# Mutating a minibinder against a Ralstonia DUF159 family protein

Target sequence: MSGDTGVNPVPVDAIYEPCYESGRNVRHKIWIKGQTEFGIAGIWHTWTSPEGGPPRYAFAMLTLNADDHAIFKRMHKPTNPDGSPKEKRGVVMLARDKWDAWLSCRDPEVARIFLSLYPAELMDAEPAPANPKSGQPRTPPPASGDLF

Starting binder, 70 residues: QDFFRSSAGIRFLRILFVPIRNEEEKRRFYERFGPPLERLMRSGLTLDVNDPEVVAILSALMEVLREEEQ

Here is the predicted structure of the unmutated complex.
């Protein structure tokens, strides 16, 4: 059995992460200044179990160490459950004008240029409380565009 | 991760995905890299770009895609 594997940018309006600077989890919205959308670089993979059932789809975001990134380092808890310092991770963000270059990149050495953290000075982050659960819209139809 | 249930995630899966297209290459790639990729993805929805397994997967994927375009 084979599955589809490939690369993509995942178009998003923002990234949402927990931030514990206040002593409690305050969700933060993170985005690129002046852009209504950007891409998260990743690998898409699908497979079908030999036992049957629907195809499984997964997208994995490409990440790297962000201990020195002014925005990503603020996210998540500062320590692991055992008290040790928690490594900070950031996702590879692609401004819209980089999507085609990423999708067409076939040289692993050139790919390393894309596989970096977006400059924090070109990004914003702000508190963004989670939406209330009341009045939830109807569940999207599974076949219309929700592949999970 | 709410992205996979969003309108943006749905459009992403339909428009901006560049897969291996050749069925034999897809099968060969899956035989070599499917299990480790699935293991990595089950442990989390992120891949470390400096993890040697991720480096190998990306390099192999790019090589297959390059060959398909020739």
């Amino acid at each position: 059995m084979s599955g589809d594997t490939g690369v993509n940018p995942v178009p998003v309006d923002a990234i949402y992460e927990p931030c514990y600077e206040s002593g409690r989890n305050v969700r933060h919205k993170i985005w690129i200044k002046g852009q209504t959308e950007f891409g998260i670089a990743g690998i898409w993979h699908t497979w079908t179990s030999p036992e049957g059932g629907p195809p499984r789809y997964a997208f994995a975001m490409l990440t790297l160490n962000a201990d020195d990134h002014a925005i990503f380092k603020r996210m998540h808890k500062p320590t692991n459950p055992d008290g040790s310092p928690k490594e900070k991770r950031g996702v590879v963000m692609l401004a819209r004008d980089k999507w085609d270059a990423w999708l067409s990149c076939r040289d692993p050495e050139v790919a390393r240029i894309f596989l970096s953290l977006y400059p924090a000075e070109l990004m914003d982050a702000e508190p963004a409380p989670a939406n209330p659960k009341s009045g939830q819209p109807r569940t999207p139809p599974p076949a219309s565009g929700d592949l999970f | 991760q709410d992205f996979f249930r969003s309108s943006a995630g749905i459009r992403f899966l339909r428009i901006l995905f560049v897969p291996i297209r050749n069925e034999e290459e897809k099968r060969r790639f899956y035989e070599r890299f499917g299990p480790p990729l699935e293991r990595l993805m089950r442990s989390g929805l992120t891949l470390d770009v400096n993890d040697p397994e991720v480096v190998a997967i990306l390099s192999a994927l790019m090589e297959v895609l390059r060959e398909e375009e020739q």

The site on this DUF159 family protein spanned its N-terminal stretch, the strands around target Ile43 and Met61, and the helices around target Arg106. The binder met it with three helices and a short strand. All structures and outcomes were computed, so the binding effects, however plausible, remain unmeasured predictions.

Each design was made from the best so far, called the working design, and compared with it. Residues belong to the binder unless marked as the target's.

## Tyrosine in place of Phe29, lysine in place of Val54

Phe29 rested on target Thr5, and Val54 grazed target Leu62. Predicted binding placed this pair far below the starting design, which was kept. No reliable pose emerged, so there were no contacts to explain the drop, though a hydroxyl or a charge may have suited these greasy positions poorly.

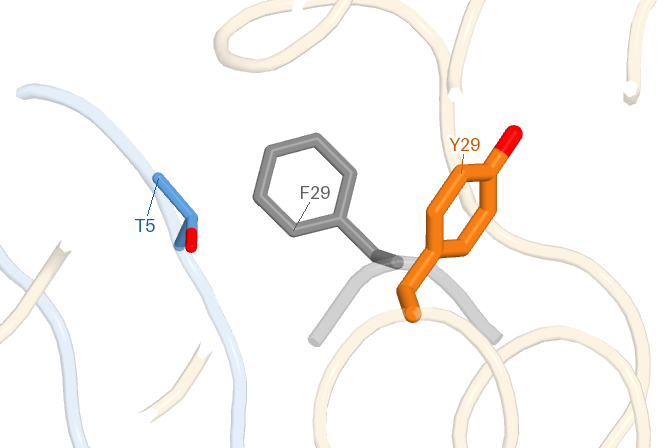
Tyrosine in place of Phe29 near target Thr5, with old side chains gray, new ones orange and target residues blue. In every panel, a dashed line is a polar contact in that particular model; a bond that most other predictions lack is treated as absent in the text.

## Asparagine in place of Leu16, serine in place of Val18

Leu16 lay against target Pro9, Pro11, Trp99 and Leu103. Val18 also touched target Leu103 and paired its backbone with target Val7. Once both mutations were in, predicted affinity was higher, and this became the working design.

Asn16 met target Asn8 and hydrogen-bonded through its backbone to target Trp44, while Ser18 had no steady partner. Leu37 gained contact with target Thr5. The polar pair may have let the binder settle differently, but neither mutation could be credited alone.

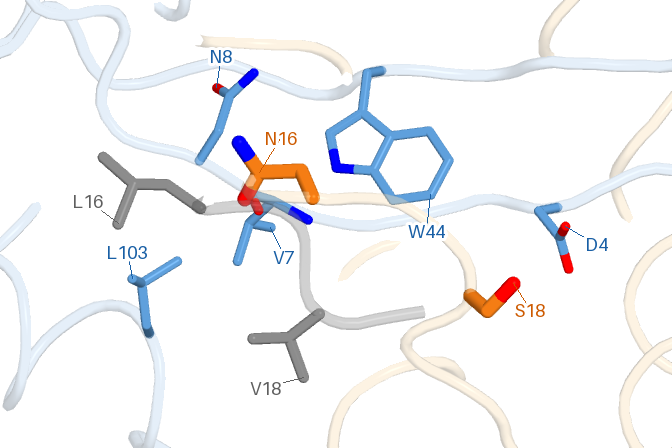
Asparagine and serine in place of Leu16 and Val18, old binder overlaid on the new pose, near target Val7, Asn8, Trp44 and Leu103.

## Alanine in place of Ser18, leucine in place of Asp48

Ser18 had no lasting contact, whereas Asp48 formed a salt bridge with target Arg89. The variant's modelled hold was weaker. Ala18 only brushed the target, and Leu48 lay against target Leu64 and Arg89, probably a poor exchange for the charge pair.

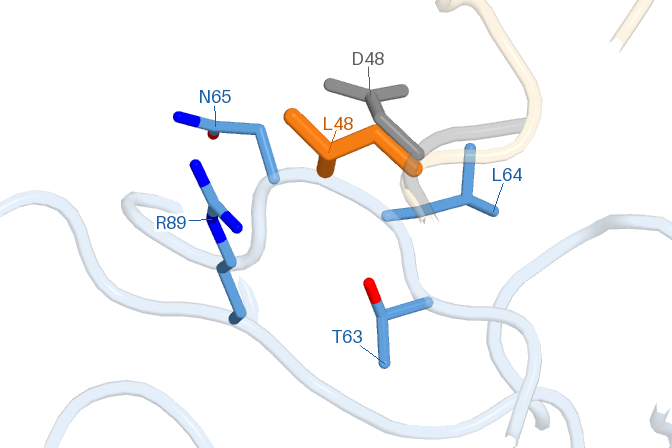
Leucine in place of Asp48, near target Leu64 and Arg89.

## Tryptophan in place of Phe17, tyrosine in place of Asp48, leucine in place of Val49

Phe17 grazed target Trp44, and Asp48 paired with target Arg89. Val49 touched target Leu62, Leu64 and Leu115 and bonded to the backbone of target Thr63. The computed interaction lost much of its strength.

All three larger residues added contacts, including a hydrogen bond from Tyr48 to target Glu87. The pose shifted, however, and the missing salt bridge may again have mattered.

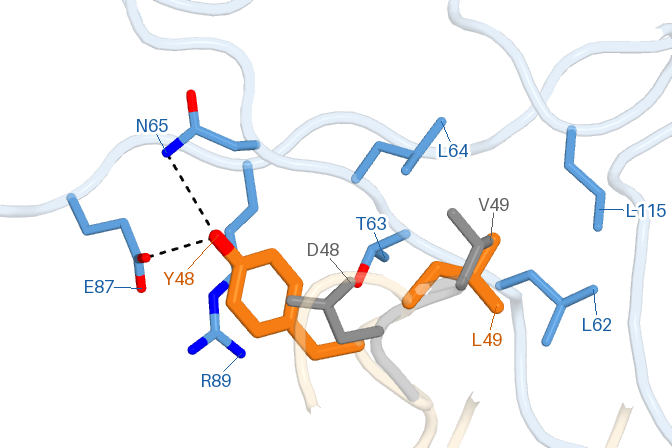
Tyrosine and leucine in place of Asp48 and Val49, near target Thr63, Leu64, Glu87 and Arg89.

## Leucine in place of Phe4, isoleucine in place of Leu13

Phe4 sat on target Tyr57 and Phe59, and Leu13 had no steady partner. Predicted binding was about on par with the working design, which stayed. In a shifted pose, Leu4 barely reached target Arg138 while Ile13 met target Pro11, so loss and gain may have offset each other.

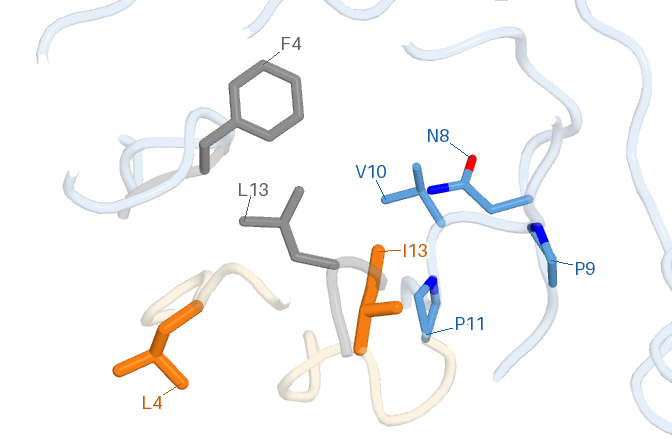
Leucine and isoleucine in place of Phe4 and Leu13, old binder overlaid on the new pose, near target Asn8 to Pro11.

## Serine in place of Leu47, alanine in place of Val54

Leu47 touched target Ala60 and made backbone hydrogen bonds with target Met61 and Thr63. Val54 skimmed target Ile43 and Leu62. Under these mutations, predicted affinity fell sharply.

Ser47 kept the backbone bonds but lost target Ala60, and Ala54 only grazed target Ile43. Strand pairing apparently needed hydrophobic bulk around it.

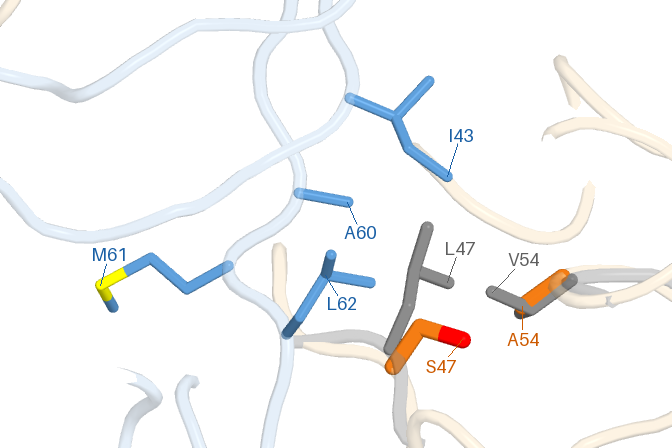
Serine and alanine in place of Leu47 and Val54, near target Ile43, Ala60, Met61 and Leu62.

## Leucine in place of Phe17, asparagine in place of Met41

Phe17 brushed target Trp44, while Met41 spread across target Ile43, Trp44, His45, Ala58 and Ala60. The computed result placed this design below the working one.

The pose moved and Leu17 settled on target Trp44, but Asn41 reached only target Ala58. A short polar side chain probably could not cover this largely nonpolar patch.

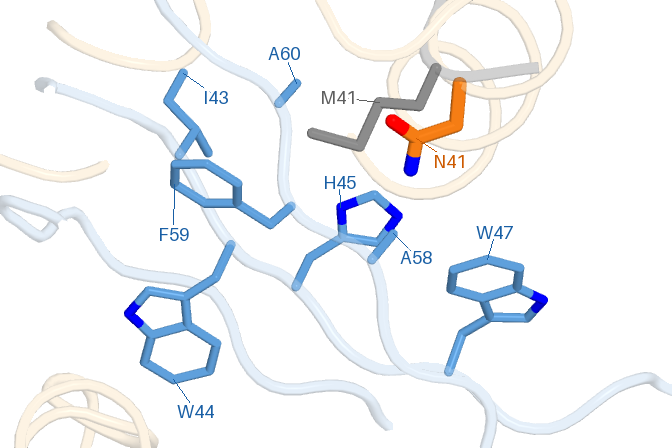
Asparagine in place of Met41, near target Ile43, His45, Ala58 and Ala60.

## Valine in place of Leu13, phenylalanine in place of Leu45, proline in place of Arg66

Leu13 had no regular contact, Leu45 paired its backbone with target Met61, and Arg66 lay along target Arg106, bonding to its backbone. With all three mutations in, expected affinity was lower.

Val13 remained unengaged and Phe45 kept the pairing. Pro66 bonded to target Arg106 through its own backbone, but it and Glu69 no longer lay against that residue. Proline may have distorted the last helix.

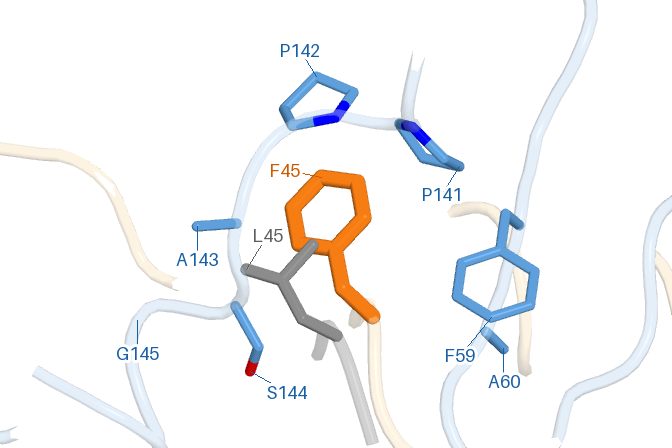
Phenylalanine in place of Leu45, near target Phe59, Ala60 and Pro142.

## Serine in place of Asp2, isoleucine in place of Val55

Asp2 barely reached target Arg138, and Val55 made no steady contact. The predicted hold was essentially unchanged, so the working design stood. Ser2 hydrogen-bonded to target Glu17 in a shifted pose, and Ile55 found no partner. Both positions seemed peripheral.

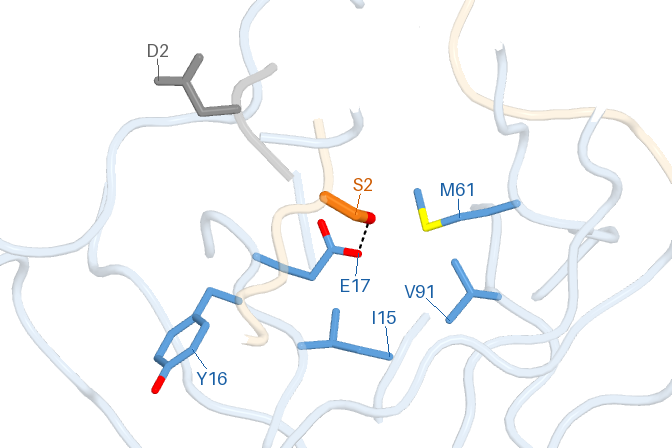
Serine in place of Asp2, old binder overlaid on the new pose, near target Glu17.

## Leucine in place of Phe3, glutamate in place of Met41

Phe3 touched target Val10, and Met41 covered the patch around target Ile43 and Ala60. The modelled interaction weakened greatly.

Leu3 lost its contact, while Glu41 met target Trp47 and Ala58 and formed a salt bridge with target Arg56. As with asparagine, a polar residue left most of methionine's patch, and the new charge pair apparently did not compensate.

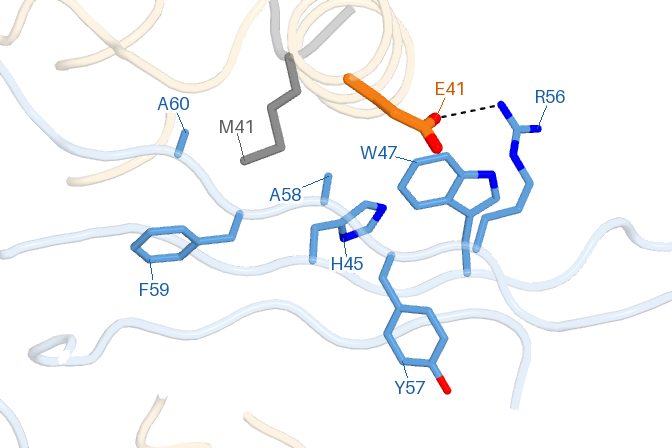
Glutamate in place of Met41, near target Trp47, Arg56 and Ala58.

## Glutamate in place of Arg5, methionine in place of Phe12, leucine in place of Tyr30

Arg5 had no steady partner, Phe12 touched target Asn8 and Val10, and Tyr30 lay on target Met1, Ser2, Gly3 and His45. Predicted binding was better, and all three mutations were carried into the new working design.

The pose shifted, bringing Met12 onto target Pro11 and Leu30 onto target Gly3 and Asp4, with Glu5 unengaged. Slimmer side chains may have fitted the target's N-terminal stretch better, though no mutation was tested alone.

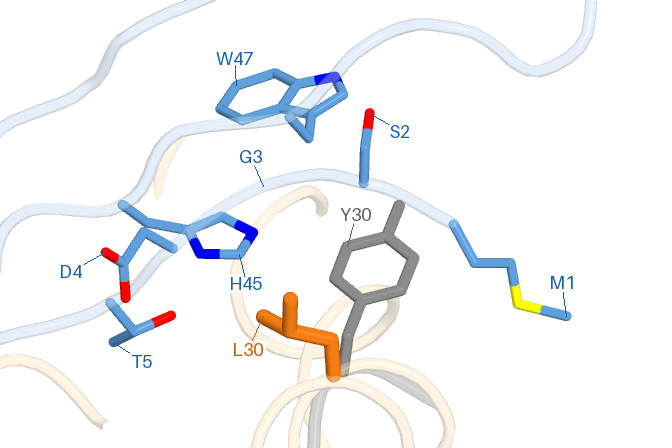
Leucine in place of Tyr30, near target Met1 to Thr5 and His45.

## Phenylalanine in place of Met12, proline in place of Arg14, serine in place of Phe17

Met12 rested on target Pro11 and Phe17 on target Trp44, while Arg14 had no regular contact. Under these mutations, computed affinity hardly moved, and the working design was retained.

Phe12 lacked a partner, Pro14 met target Asn8, and Ser17 bonded to the backbone of target Val7. Ile15 gained target Pro11 and Trp99, suggesting that this segment could sit in several comparable ways.

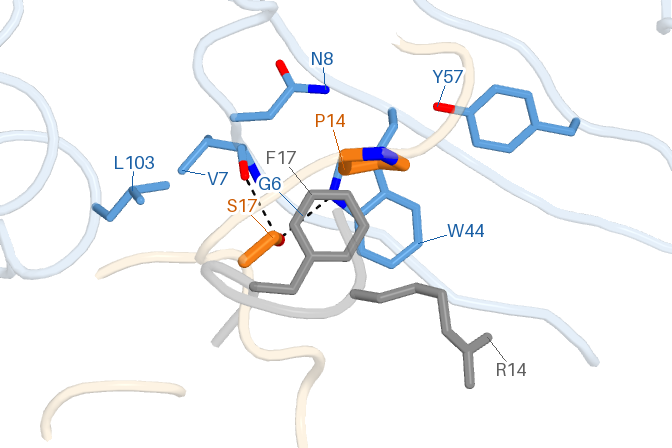
Proline and serine in place of Arg14 and Phe17, near target Val7, Asn8 and Trp44.

## Phenylalanine in place of Leu58, isoleucine in place of Met62

Leu58 touched target Ile43, and Met62 lay on target Arg106, Pro108 and Ala111. The prediction put this pair below the working design.

Phe58 traded target Ile43 for target Trp102, Ala111 and Leu115, and Ile62 added target Asp107. The ring may have displaced the helix, since Ser59 lost target Pro108.

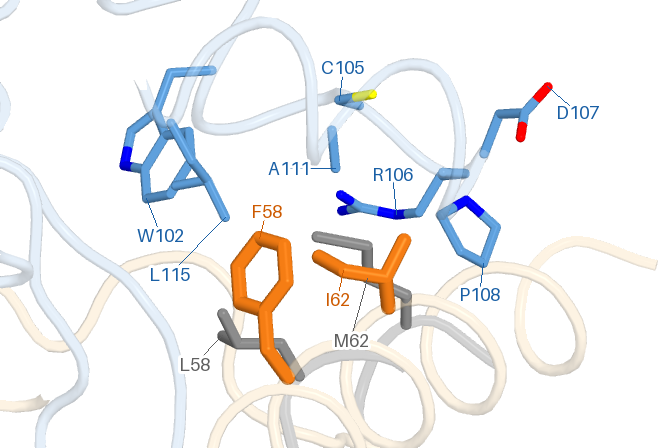
Phenylalanine and isoleucine in place of Leu58 and Met62, near target Trp102, Arg106, Pro108 and Ala111.

## Glutamine in place of Leu37, isoleucine in place of Leu45

Leu37 spanned target Thr5 and His45, and Leu45 paired with the backbone of target Met61. Once both were replaced, predicted affinity was much lower. No dependable pose was found, leaving the cause uncertain, though polar glutamine may have spoiled the packing at position 37.

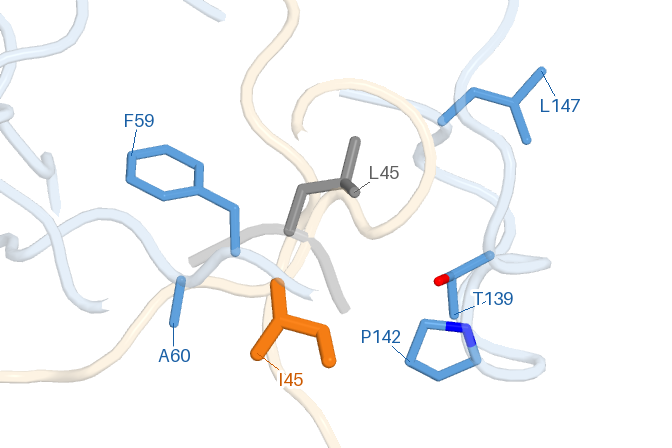
Isoleucine in place of Leu45, near target Phe59, Ala60 and Leu147.

## Threonine in place of Ser18, phenylalanine in place of Glu38, leucine in place of Arg66

In this working design Ser18 hydrogen-bonded to target Arg106, as did Arg66 to that residue's backbone. Glu38 lay on target Trp47. The variant's modelled hold was far weaker.

Thr18 bonded to the backbone of target Leu103 instead, Phe38 moved to target His45, and Leu66 merely touched target Arg106. Losing both hydrogen bonds to that arginine probably contributed, as may Met41's departure from target Ile43 and Trp44.

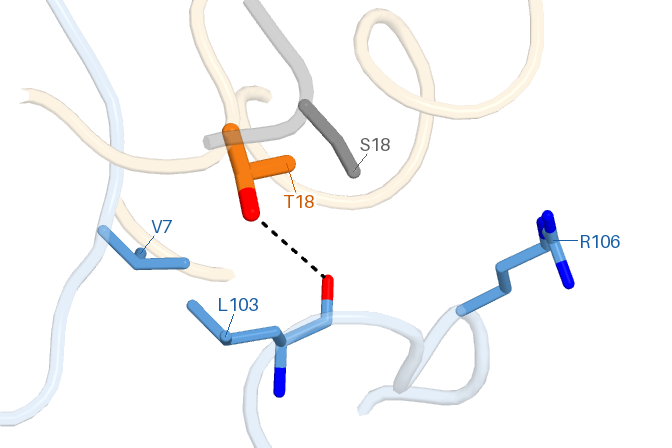
Threonine in place of Ser18, near target Leu103 and Arg106.

## Lysine in place of Glu38, valine in place of Leu45

Glu38 touched target Trp47, and Leu45 bonded to the backbone of target Met61. The predicted interaction lost strength. Both new residues kept those contacts, which therefore explained little, though the pose shifted and Leu37 left target Thr5.

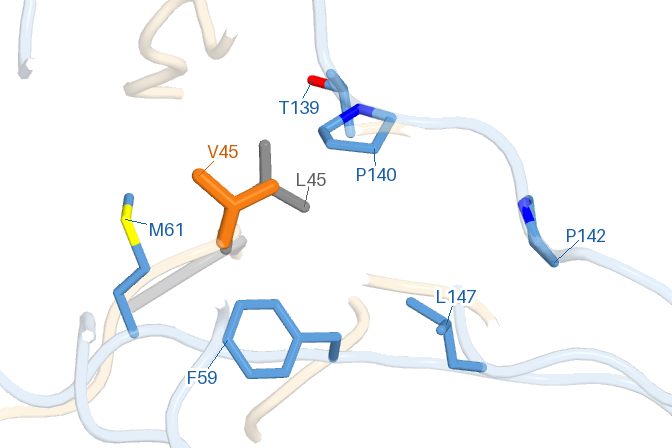
Valine in place of Leu45, near target Phe59 and Met61.

## Phenylalanine in place of Asp2, tryptophan in place of Leu58, isoleucine in place of Leu61

Asp2 had no lasting contact, Leu58 touched target Ile43, and Leu61 touched target Gly6. Computed binding was far worse than that of the working design.

Phe2 reached target Glu17, Met61 and Val91, and Ile61 moved to target Ile43. Trp58 lodged among target Val7, Ile43, Leu62, Trp102 and Ala111. Its bulk may have pushed the binder aside, as Val49 lost a hydrogen bond to target Arg112.

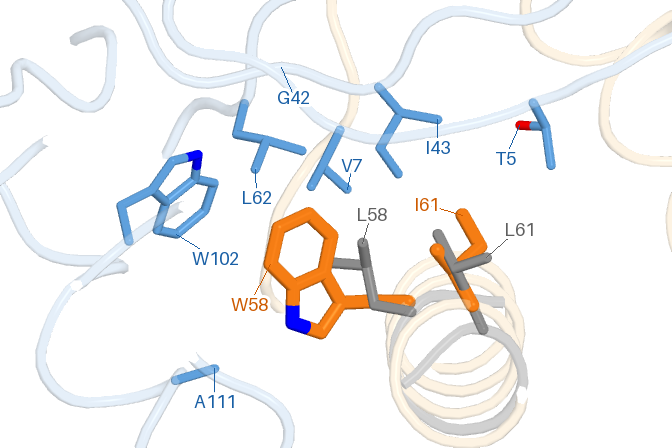
Tryptophan and isoleucine in place of Leu58 and Leu61, near target Val7, Ile43, Leu62 and Trp102.

## Glycine in place of Lys26, valine in place of Asn50, histidine in place of Leu58

Lys26 formed a salt bridge with target Asp4, Asn50 hydrogen-bonded to target Arg112, and Leu58 touched target Ile43. Under these mutations, predicted affinity dropped steeply, and no trustworthy pose remained. Removing two polar anchors or placing a polar ring in a hydrophobic site could each have been responsible.

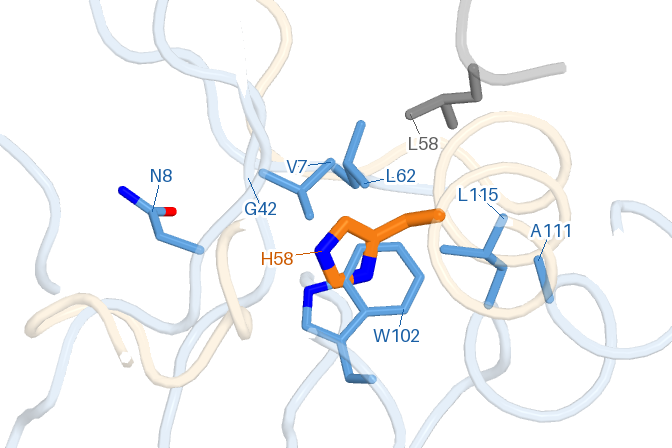
Histidine in place of Leu58, overlaid on the earlier pose, near target Leu62, Trp102 and Ala111.

## Glutamine in place of Phe4, isoleucine in place of Val54, leucine in place of Met62

Phe4 sat on target Phe59, Val54 grazed target Ile43 and Leu62, and Met62 touched target Arg106, Pro108 and Ala111. Modelled binding fell below that of the working design.

Gln4 and Ile54 had no steady partners, and Leu62 missed target Ala111. Thinner packing in the shifted pose was a plausible cause.

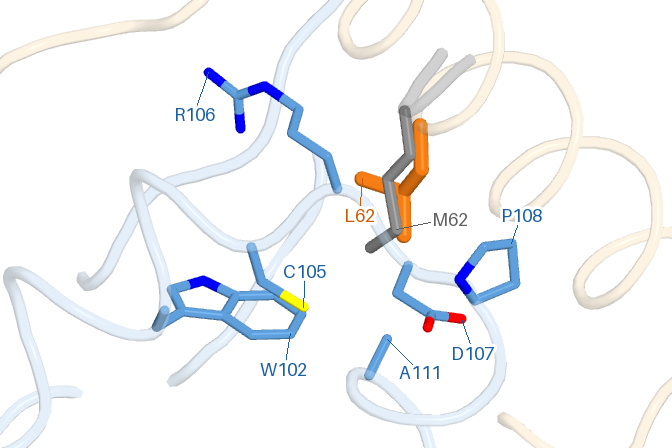
Leucine in place of Met62, near target Arg106, Pro108 and Ala111.

## The final design

Best design overall: QDFFESSAGIRMLRINFSPIRNEEEKRRFLERFGPPLERLMRSGLTLDVNDPEVVAILSALMEVLREEEQ

It carried glutamate, methionine, asparagine, serine and leucine in place of Arg5, Phe12, Leu16, Val18 and Tyr30, respectively. Its predicted binding was far better than the starting design's, with a confidently modelled interface.

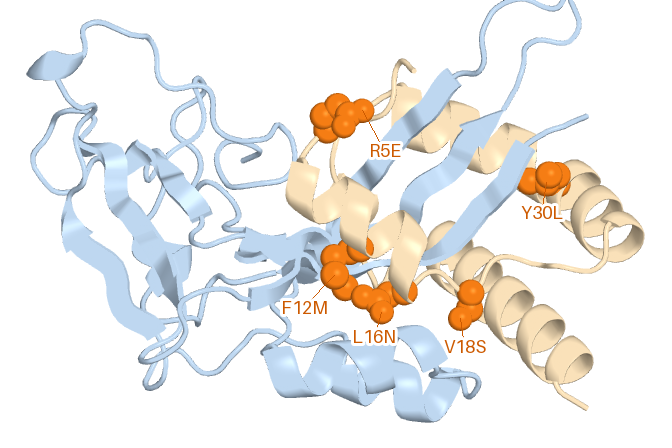
The final complex, with the target pale blue, the binder pale orange and the mutated side chains as orange spheres.

## What the predictions favored

Because mutations always came in groups, these preferences were inferences. The predictions favored backbone pairing from binder positions 45, 47 and 49 to target Met61 and Thr63, supported by hydrophobic side chains: Leu47 on target Ala60, Met41 across the patch around target Ile43, Leu37 on target Thr5 and His45, a medium-sized Leu58, and Met62 against target Pro108 and Ala111.

Around that core they favored matched polar partners: Lys26 for target Asp4, Asp48 for target Arg89, Asn50 for target Arg112, and Ser18, Arg66 and Glu69 for target Arg106. Small polar residues at 16 and 18 accompanied one predicted gain, and slimmer hydrophobic ones at 12 and 30 accompanied the other. Positions 2 and 55 appeared tolerant of conservative changes.

The predictions disfavored polar residues at 37, 41 and 47, rings at 58, and loss of the charge at 48. Larger side chains often touched more of the target while shifting the pose and lowering predicted affinity.